Target, a GFA family protein from Gammaproteobacteria: MYQGSCLCGQIRYQLIAPIRASHCHCRMCQKQHGAAFATYVSVQLSDFQLLSGEDLLVQFQSSPGIYRGFCHCCGSSLFWRDSSSDEIAAALASFDTPYVPEQIPDIYSQSHALWCPAAQQDRSS

Starting nanobody (VHH), numbered sequentially along the chain, as is the target: EVQLVESGGGLVQPGGSLRLSCTASGMISKYNTMGWYRQAPGNQRELAATINSGGRTFYADSVKGRFTISRDKNTVYLQMNSLKPEDTAVYYCHLFQFTPDGRIVSYWGQGTQVTVSS

Folding the sequences together gives this model.
């Protein structure tokens, strides 16, 4: 069982049974997180539970059917979701419980931030 | 639109038991979480227990081992045993779900009073 939260601590969630993790280098992830890439951990929707702070949770639709959840109070990016999927991807950087996935492939490496050199090989894209 | 109807509150002596129930009706998605929040006078509303549509439960530390949440489709039950004066609060049924268009929404019951008095 893993718990996560936003920077101000008001939005809290828990999840279990991680399916996969990835480092996403796409341009939207860079903008959403203000970062060179975003690291996500995917779980089934039934394995994700919001524990508090739902009134502060805002969901931005970044493309058709794609929602990016963040805290209205502190701006922390918390998840990415495709509305056609039964999965949700939580931002690993928002975990409070220590978790190190066994493998974290890079995806969309061809869009990587030029100021942050990417891995030499991108086998996940 | 979702509506929540709760029942089962009341007055009980310390060490006693109560069972709350809540039924959700309306547009309820496949992926949802129902549960109970509570608010004592002067405090913020806090989570007590939740159960998702897959039967996975979560309990606040203050109620672990004493409260049991269970679910039959869209009806959720909270069995409250070994009640303490600190459990005195208004208990609100809550439903959290992902809408078909992908948004998160929540719904609240009107609340039911639980009073644990020595």
């Amino acid at each position: 069982m893993y718990q996560g939260s936003c920077l101000c601590g008001q939005i809290r969630y828990q999840l279990i049974a991680p399916i996969r993790a990835s480092h996403c280098h796409c341009r939207m992830c860079q903008k959403q997180h203000g970062a060179a890439f975003a690291t996500y951990v995917s779980v089934q929707l039934s394995d994700f539970q919001l524990l508090s702070g739902e009134d502060l949770l805002v969901q931005f639709q970044s493309s058709p059917g794609i929602y990016r959840g963040f805290c209205h109070c502190c701006g922390s990016s918390l998840f990415w979701r495709d509305s056609s999927s039964d999965e949700i991807a939580a931002a690993l950087a928002s975990f409070d419980t220590p978790y190190v996935p066994e493998q974290i492939p890079d995806i969309y490496s061809q869009s990587h931030a030029l100021w942050c050199p990417a891995a030499q090989q991108d086998r996940s894209s | 639109e979702v509506q929540l109807v709760e029942s089962g509150g009341g007055l009980v002596q310390p060490g006693g038991s109560l069972r709350l129930s809540c039924t959700a009706s309306g547009m309820i998605s496949k992926y949802n979480t129902m549960g109970w929040y509570r608010q004592a006078p002067g405090n913020q509303r806090e989570l007590a227990a939740t159960i998702n549509s897959g039967g996975r439960t979560f309990y606040a530390d203050s109620v672990k081992g004493r409260f049991t949440i269970s679910r039959d489709k869209n009806t959720v039950y909270l069995q409250m045993n070994s009640l303490k004066p600190e459990d005195t609060a208004v208990y609100y049924c809550h439903l959290f779900q992902f809408t078909p268009d992908g948004r998160i929404v929540s719904y609240w019951g009107q609340g039911t009073q639980v009073t644990v008095s020595s």

All structures and binding outcomes described here came from prediction, and none was measured.

## Variant 1: G102N

G102, in the binder's CDR3, only grazed target Q59, Y67, R81 and S83. Applied to the starting design, G102N was predicted to be binding-neutral.

The asparagine packed on target Y67 and formed a backbone hydrogen bond to Q59. Meanwhile, binder D101 lost its backbone bond to Y67 and binder F98 left target I88. Gains and losses probably offset each other, and the starting design remained the baseline.

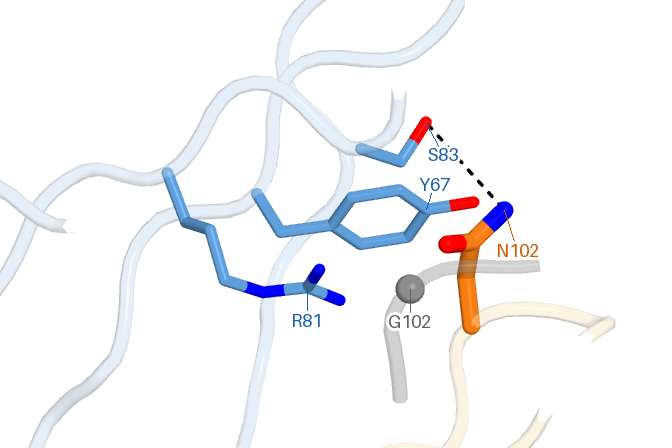
G102N beside target Y67, R81 and S83, with the old side chain in gray, the new one in orange and target residues in blue. In every panel, a dashed line is a polar contact in that particular model; only those that persist from model to model count as bonds in the text.

## Variant 2: S106E

Binder S106, in CDR3, hydrogen-bonded to target E54. For the S106E variant, the predicted strength of binding shrank sharply.

No reliable pose emerged, so there were no new contacts to interpret. A plausible cause was that a longer, negatively charged side chain had been placed against a glutamate, turning a hydrogen bond into repulsion. Serine was retained.

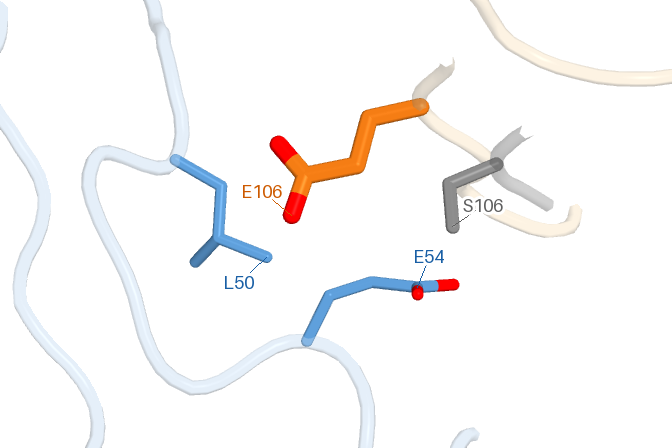
S106E with target L50 and E54.

## Variant 3: F96Y

Binder F96, in CDR3, packed against L50 on a target strand. Upon F96Y, the modelled complex formed far more readily.

Tyrosine kept that packing and added a hydrogen bond to the L50 backbone. Binder T33 also came to rest on target Q49, and binder R103 on target Y67, while binder D101 lost its backbone bond to Y67. The likely benefit was a hydroxyl that satisfied a main-chain polar group without sacrificing the ring's hydrophobic contact. F96Y became the baseline.

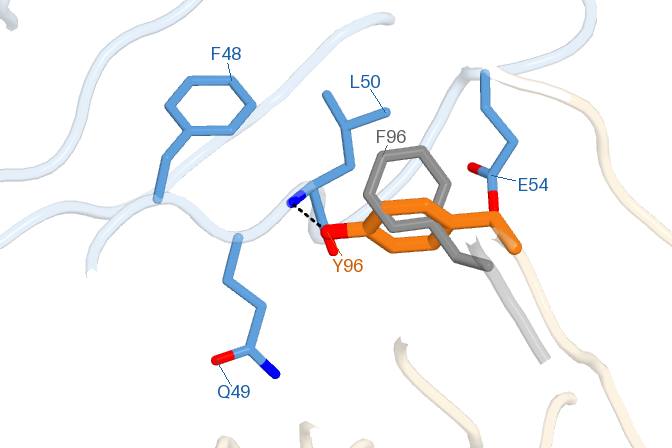
F96Y with target F48, Q49, L50 and E54.

## Variant 4: N52L

Binder N52, in CDR2, hydrogen-bonded to the backbone of target S46. N52L pushed predicted binding downward.

Leucine packed on target Q49, but its side chain could not form the hydrogen bond. The salt bridge from binder R56 to target D47 also disappeared, as did the packing of binder I104 on target L50. This site appeared to suit a polar group better than extra hydrophobic surface, and N52 stayed.

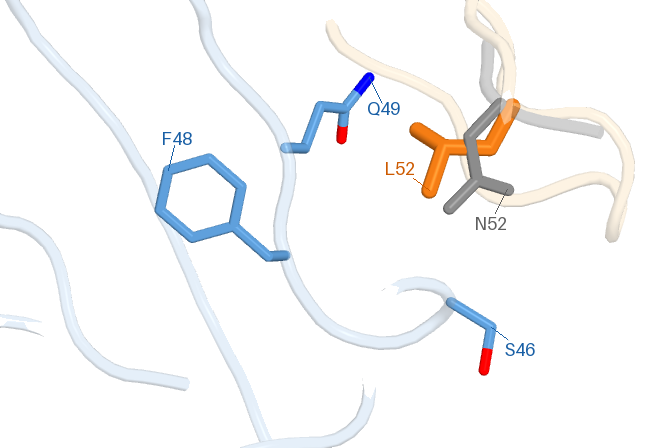
N52L with target S46, F48 and Q49.

## Variant 5: G102T

Binder G102 still made only glancing contact with target Q59, Y67, R81 and S83. Checked computationally, G102T looked like a major downgrade.

Threonine packed on target Y67, R81 and S83, and binder D101 regained its backbone bond to Y67, so the contacts did not explain the drop. A beta-branched residue may have strained a loop shape that glycine adopted easily and asparagine had accommodated in the starting design. The substitution was discarded.

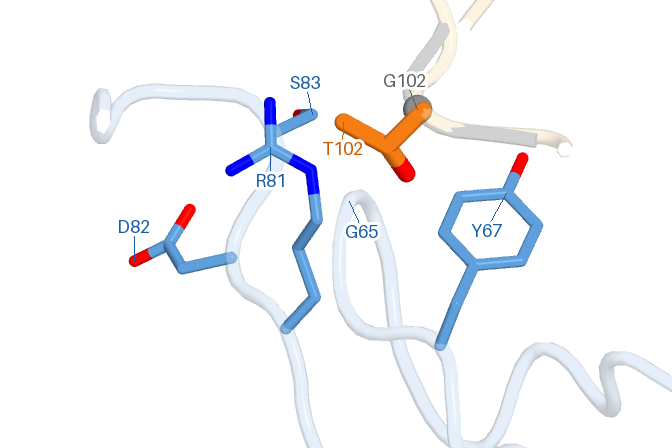
G102T with target G65, Y67, R81, D82 and S83.

## Variant 6: F58Y

Binder F58, in CDR2, lay against target Q14 and L51. Applied to the baseline, F58Y was about neutral for predicted binding.

Tyrosine packed on the same residues and formed no new hydrogen bond. Unlike at binder position 96, the added hydroxyl apparently found no partner, leaving the ring to do the work. The baseline kept F58.

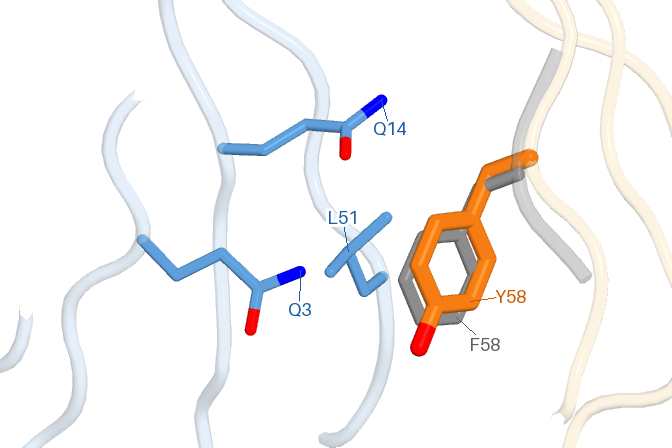
F58Y with target Q3, Q14 and L51.

## Variant 7: T33N

Binder T33, in CDR1, packed on target Q49. For the T33N variant, the computed strength of binding grew.

Asparagine turned that contact into a hydrogen bond. Binder R56 gained a backbone bond to Q49, binder Y96 packed on target E54, and binder S106 bonded to target D55, although binder I104 left target L57 and F79. An amide, able to both donate and accept hydrogen bonds, was probably a better match for the glutamine. T33N joined F96Y in the baseline.

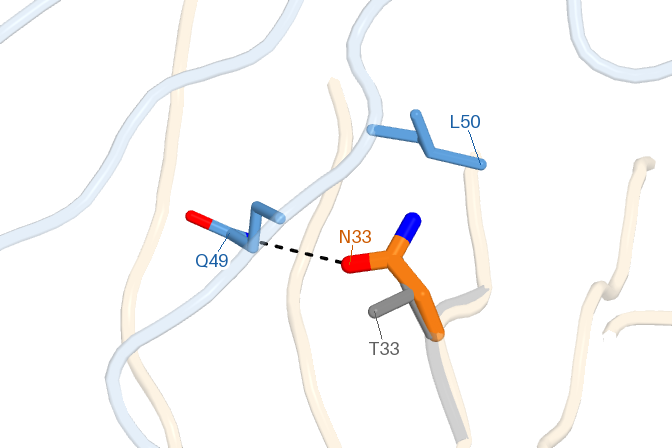
T33N with target Q49 and L50.

## Variant 8: G102N

G102N was tried again, now alongside T33N/F96Y, where the binder's glycine still only brushed target Q59, Y67, R81 and S83. Upon this substitution, the predicted complex formed far less readily.

Asparagine packed on target Y67, R81 and S83 and hydrogen-bonded to R81, instead of bonding to Q59 as before. Binder F98 left target I88, and binder W108 lost its bond to target D55. Both unfavorable variants at this position pressed a side chain against R81 and S83, which suggested that the loop had little room there once Y96 was present. A substitution tolerated in one background thus did not transfer to another, and glycine stayed.

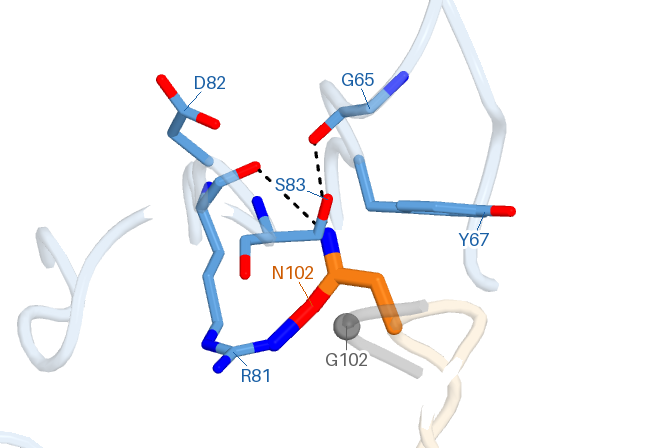
G102N with target G65, Y67, R81, D82 and S83.

## Variant 9: Y31S

Binder Y31, in CDR1, packed on target L45, S46 and D86 and hydrogen-bonded to D86. Y31S moved modelled binding downward.

Serine hardly reached L45 and S46 and no longer touched D86. Contacts shifted in the binder's CDR3 too, with F98 leaving target F48 and I104 returning to target L57 and F79. Serine still offered a hydroxyl, but probably lacked the reach and surface to cover this patch. Y31 was retained.

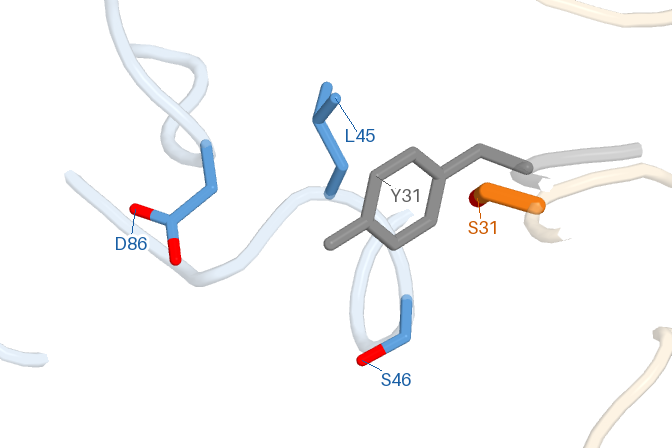
Y31S with target L45, S46 and D86.

## Variant 10: R103V

Binder R103, in CDR3, packed on target Y67. In silico, R103V looked like a downgrade for binding.

Valine also packed on Y67, while binder I104 gained contact with target F79 and binder F98 lost target F48. These small changes did not clearly explain the result. Arginine's long, cationic side chain may have suited the aromatic ring better than a short, branched one. The baseline kept R103.

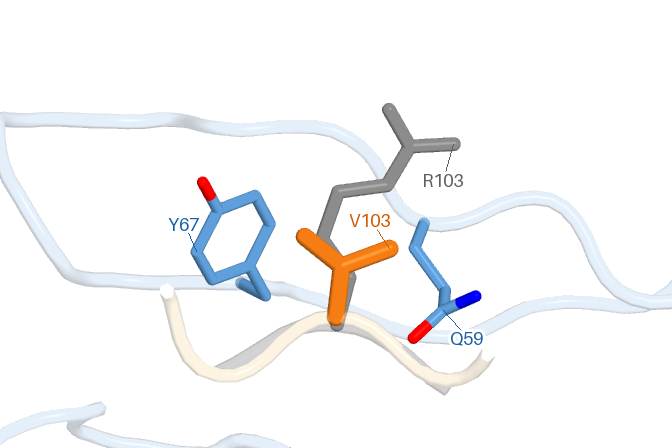
R103V with target Q59 and Y67.

## Variant 11: S106G

In the baseline, binder S106 now hydrogen-bonded to target D55. Applied to that design, S106G was predicted to favor binding.

Glycine bonded to target E54 through its backbone, and binder H94 gained a hydrogen bond to E54 as well. In exchange, binder Y37 lost its bond to E54, Y96 its packing on E54, and W108 its bond to D55. Removing the side chain may have let E54 settle against the main chain, which would also fit the poor result with a bulkier, acidic glutamate here. The baseline became T33N/F96Y/S106G.

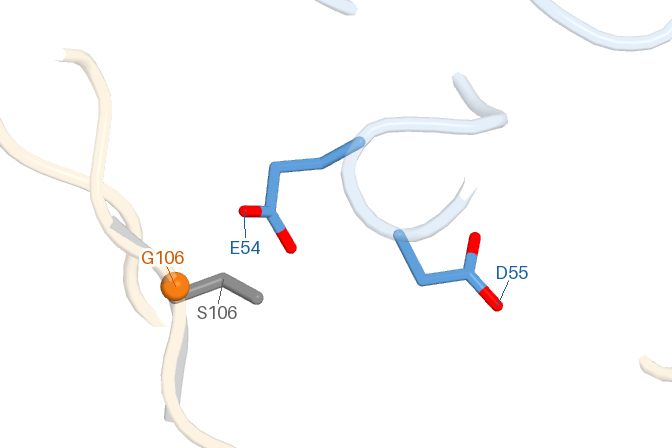
S106G with target E54 and D55.

## Variant 12: R56N

Binder R56, in CDR2, packed on target I16, formed a salt bridge with D47 and bonded through its backbone to Q49. For the R56N variant, the predicted strength of binding persisted at about the same level.

Asparagine kept the bond to Q49 and added one to the backbone of target S46. Binder N52 gained a bond to the target F48 backbone, and binder T57 a backbone bond to target Q14, while binder H94 lost contact with target E54. The salt bridge therefore seemed replaceable when other polar contacts compensated. With no clear gain, R56 stayed.

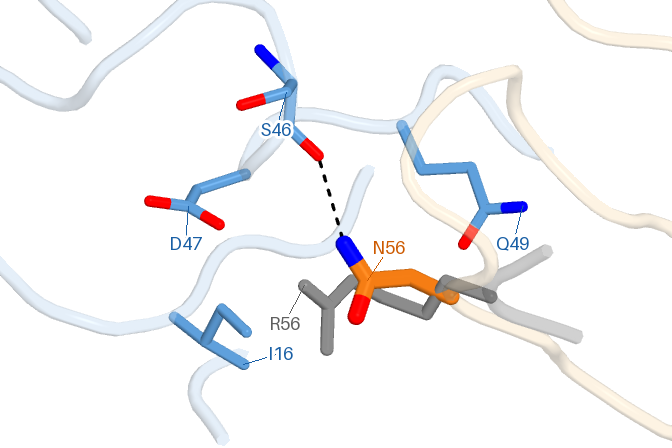
R56N with target I16, S46, D47 and Q49.

## Variant 13: I104L

Binder I104, in CDR3, packed on target L50 and made a backbone hydrogen bond to Q59. Upon I104L, the modelled complex formed about as readily.

Leucine preserved both interactions and also packed on target E54, which binder H94 ceased to pack against. The site apparently accepted either shape of aliphatic side chain. The baseline was unchanged.

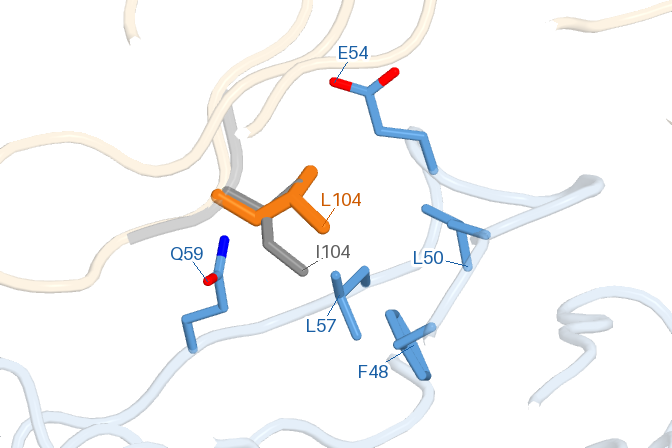
I104L with target F48, L50, E54, L57 and Q59.

## Variant 14: P100E

Binder P100, in CDR3, made only marginal contact with target S83. P100E pushed predicted binding essentially nowhere.

Glutamate stayed just as peripheral, so its charge probably mattered little. Binder I104 picked up target L57 and F79, while binder Y31 and D101 lost their hydrogen bonds to target D86 and Y67, respectively. That hinted that Y31 might owe more to its packing than to its hydrogen bond. Proline was retained.

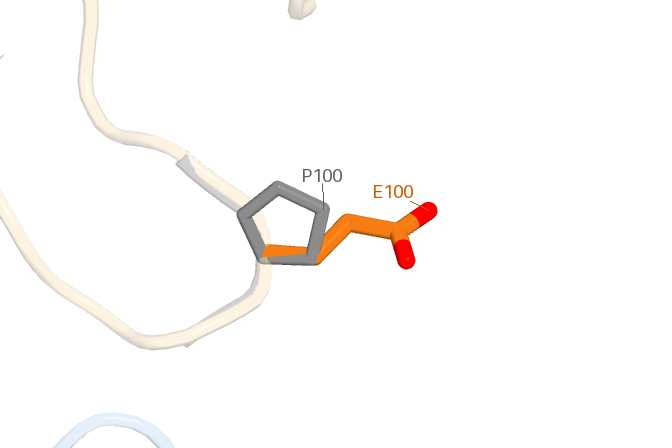
P100E, with no target residue close enough to be drawn.

## Variant 15: V105R

Binder V105, in CDR3, only skimmed target E54. Checked computationally, V105R looked like a wash.

Arginine remained equally detached and formed no salt bridge, while binder D101 switched to its backbone for bonding to target Y67. An opposite charge near E54 seemed to offer little unless the side chain actually engaged it. The substitution was not carried forward.

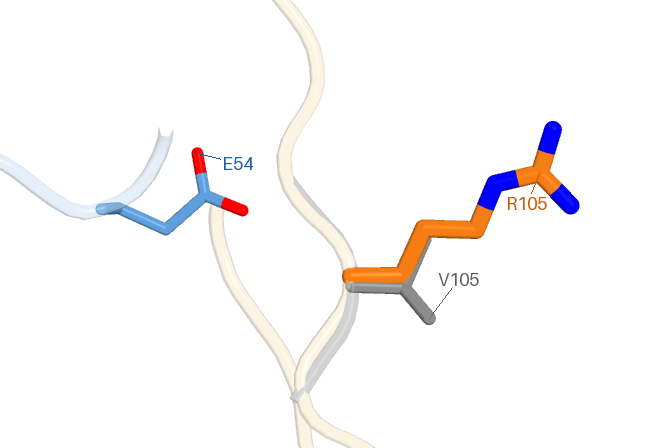
V105R with target E54.

## What the predictions favored

The best design, T33N/F96Y/S106G, had a confidently modelled interface and was predicted to bind far better than the starting nanobody.

Final sequence: EVQLVESGGGLVQPGGSLRLSCTASGMISKYNNMGWYRQAPGNQRELAATINSGGRTFYADSVKGRFTISRDKNTVYLQMNSLKPEDTAVYYCHLYQFTPDGRIVGYWGQGTQVTVSS

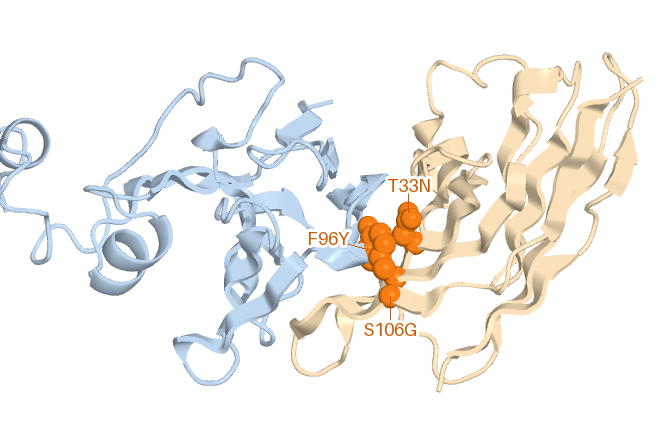
The whole final complex, with the target in pale blue, the binder in pale orange and the side chains that differ from the start as orange spheres.

The predictions favored a binder that combined packing with well-placed hydrogen bonds along the target stretch from L45 to E54. They preferred tyrosine at binder position 96 for target L50 and its backbone, asparagine at 33 for Q49, and glycine at 106 for a backbone bond to E54. They also supported keeping the large aromatic Y31 over target L45, S46 and D86, the polar N52 at the S46 backbone, and R103 against Y67.

Binder Y37 and L47 at target L51, T50 at Q49, H94 at E54, F98 at L45, F48 and I88, and D101 at Y67 completed the modelled interface but were never substituted. There was latitude at binder positions 58 (either aromatic tried), 104 (isoleucine or leucine) and 56 (arginine or asparagine), and at the peripheral 100 and 105.

The predictions argued against an acidic side chain at binder position 106, a hydrophobic one at 52, and short replacements at 31 or 103. In designs carrying Y96, they strongly favored leaving glycine at 102, even where a larger residue added contacts.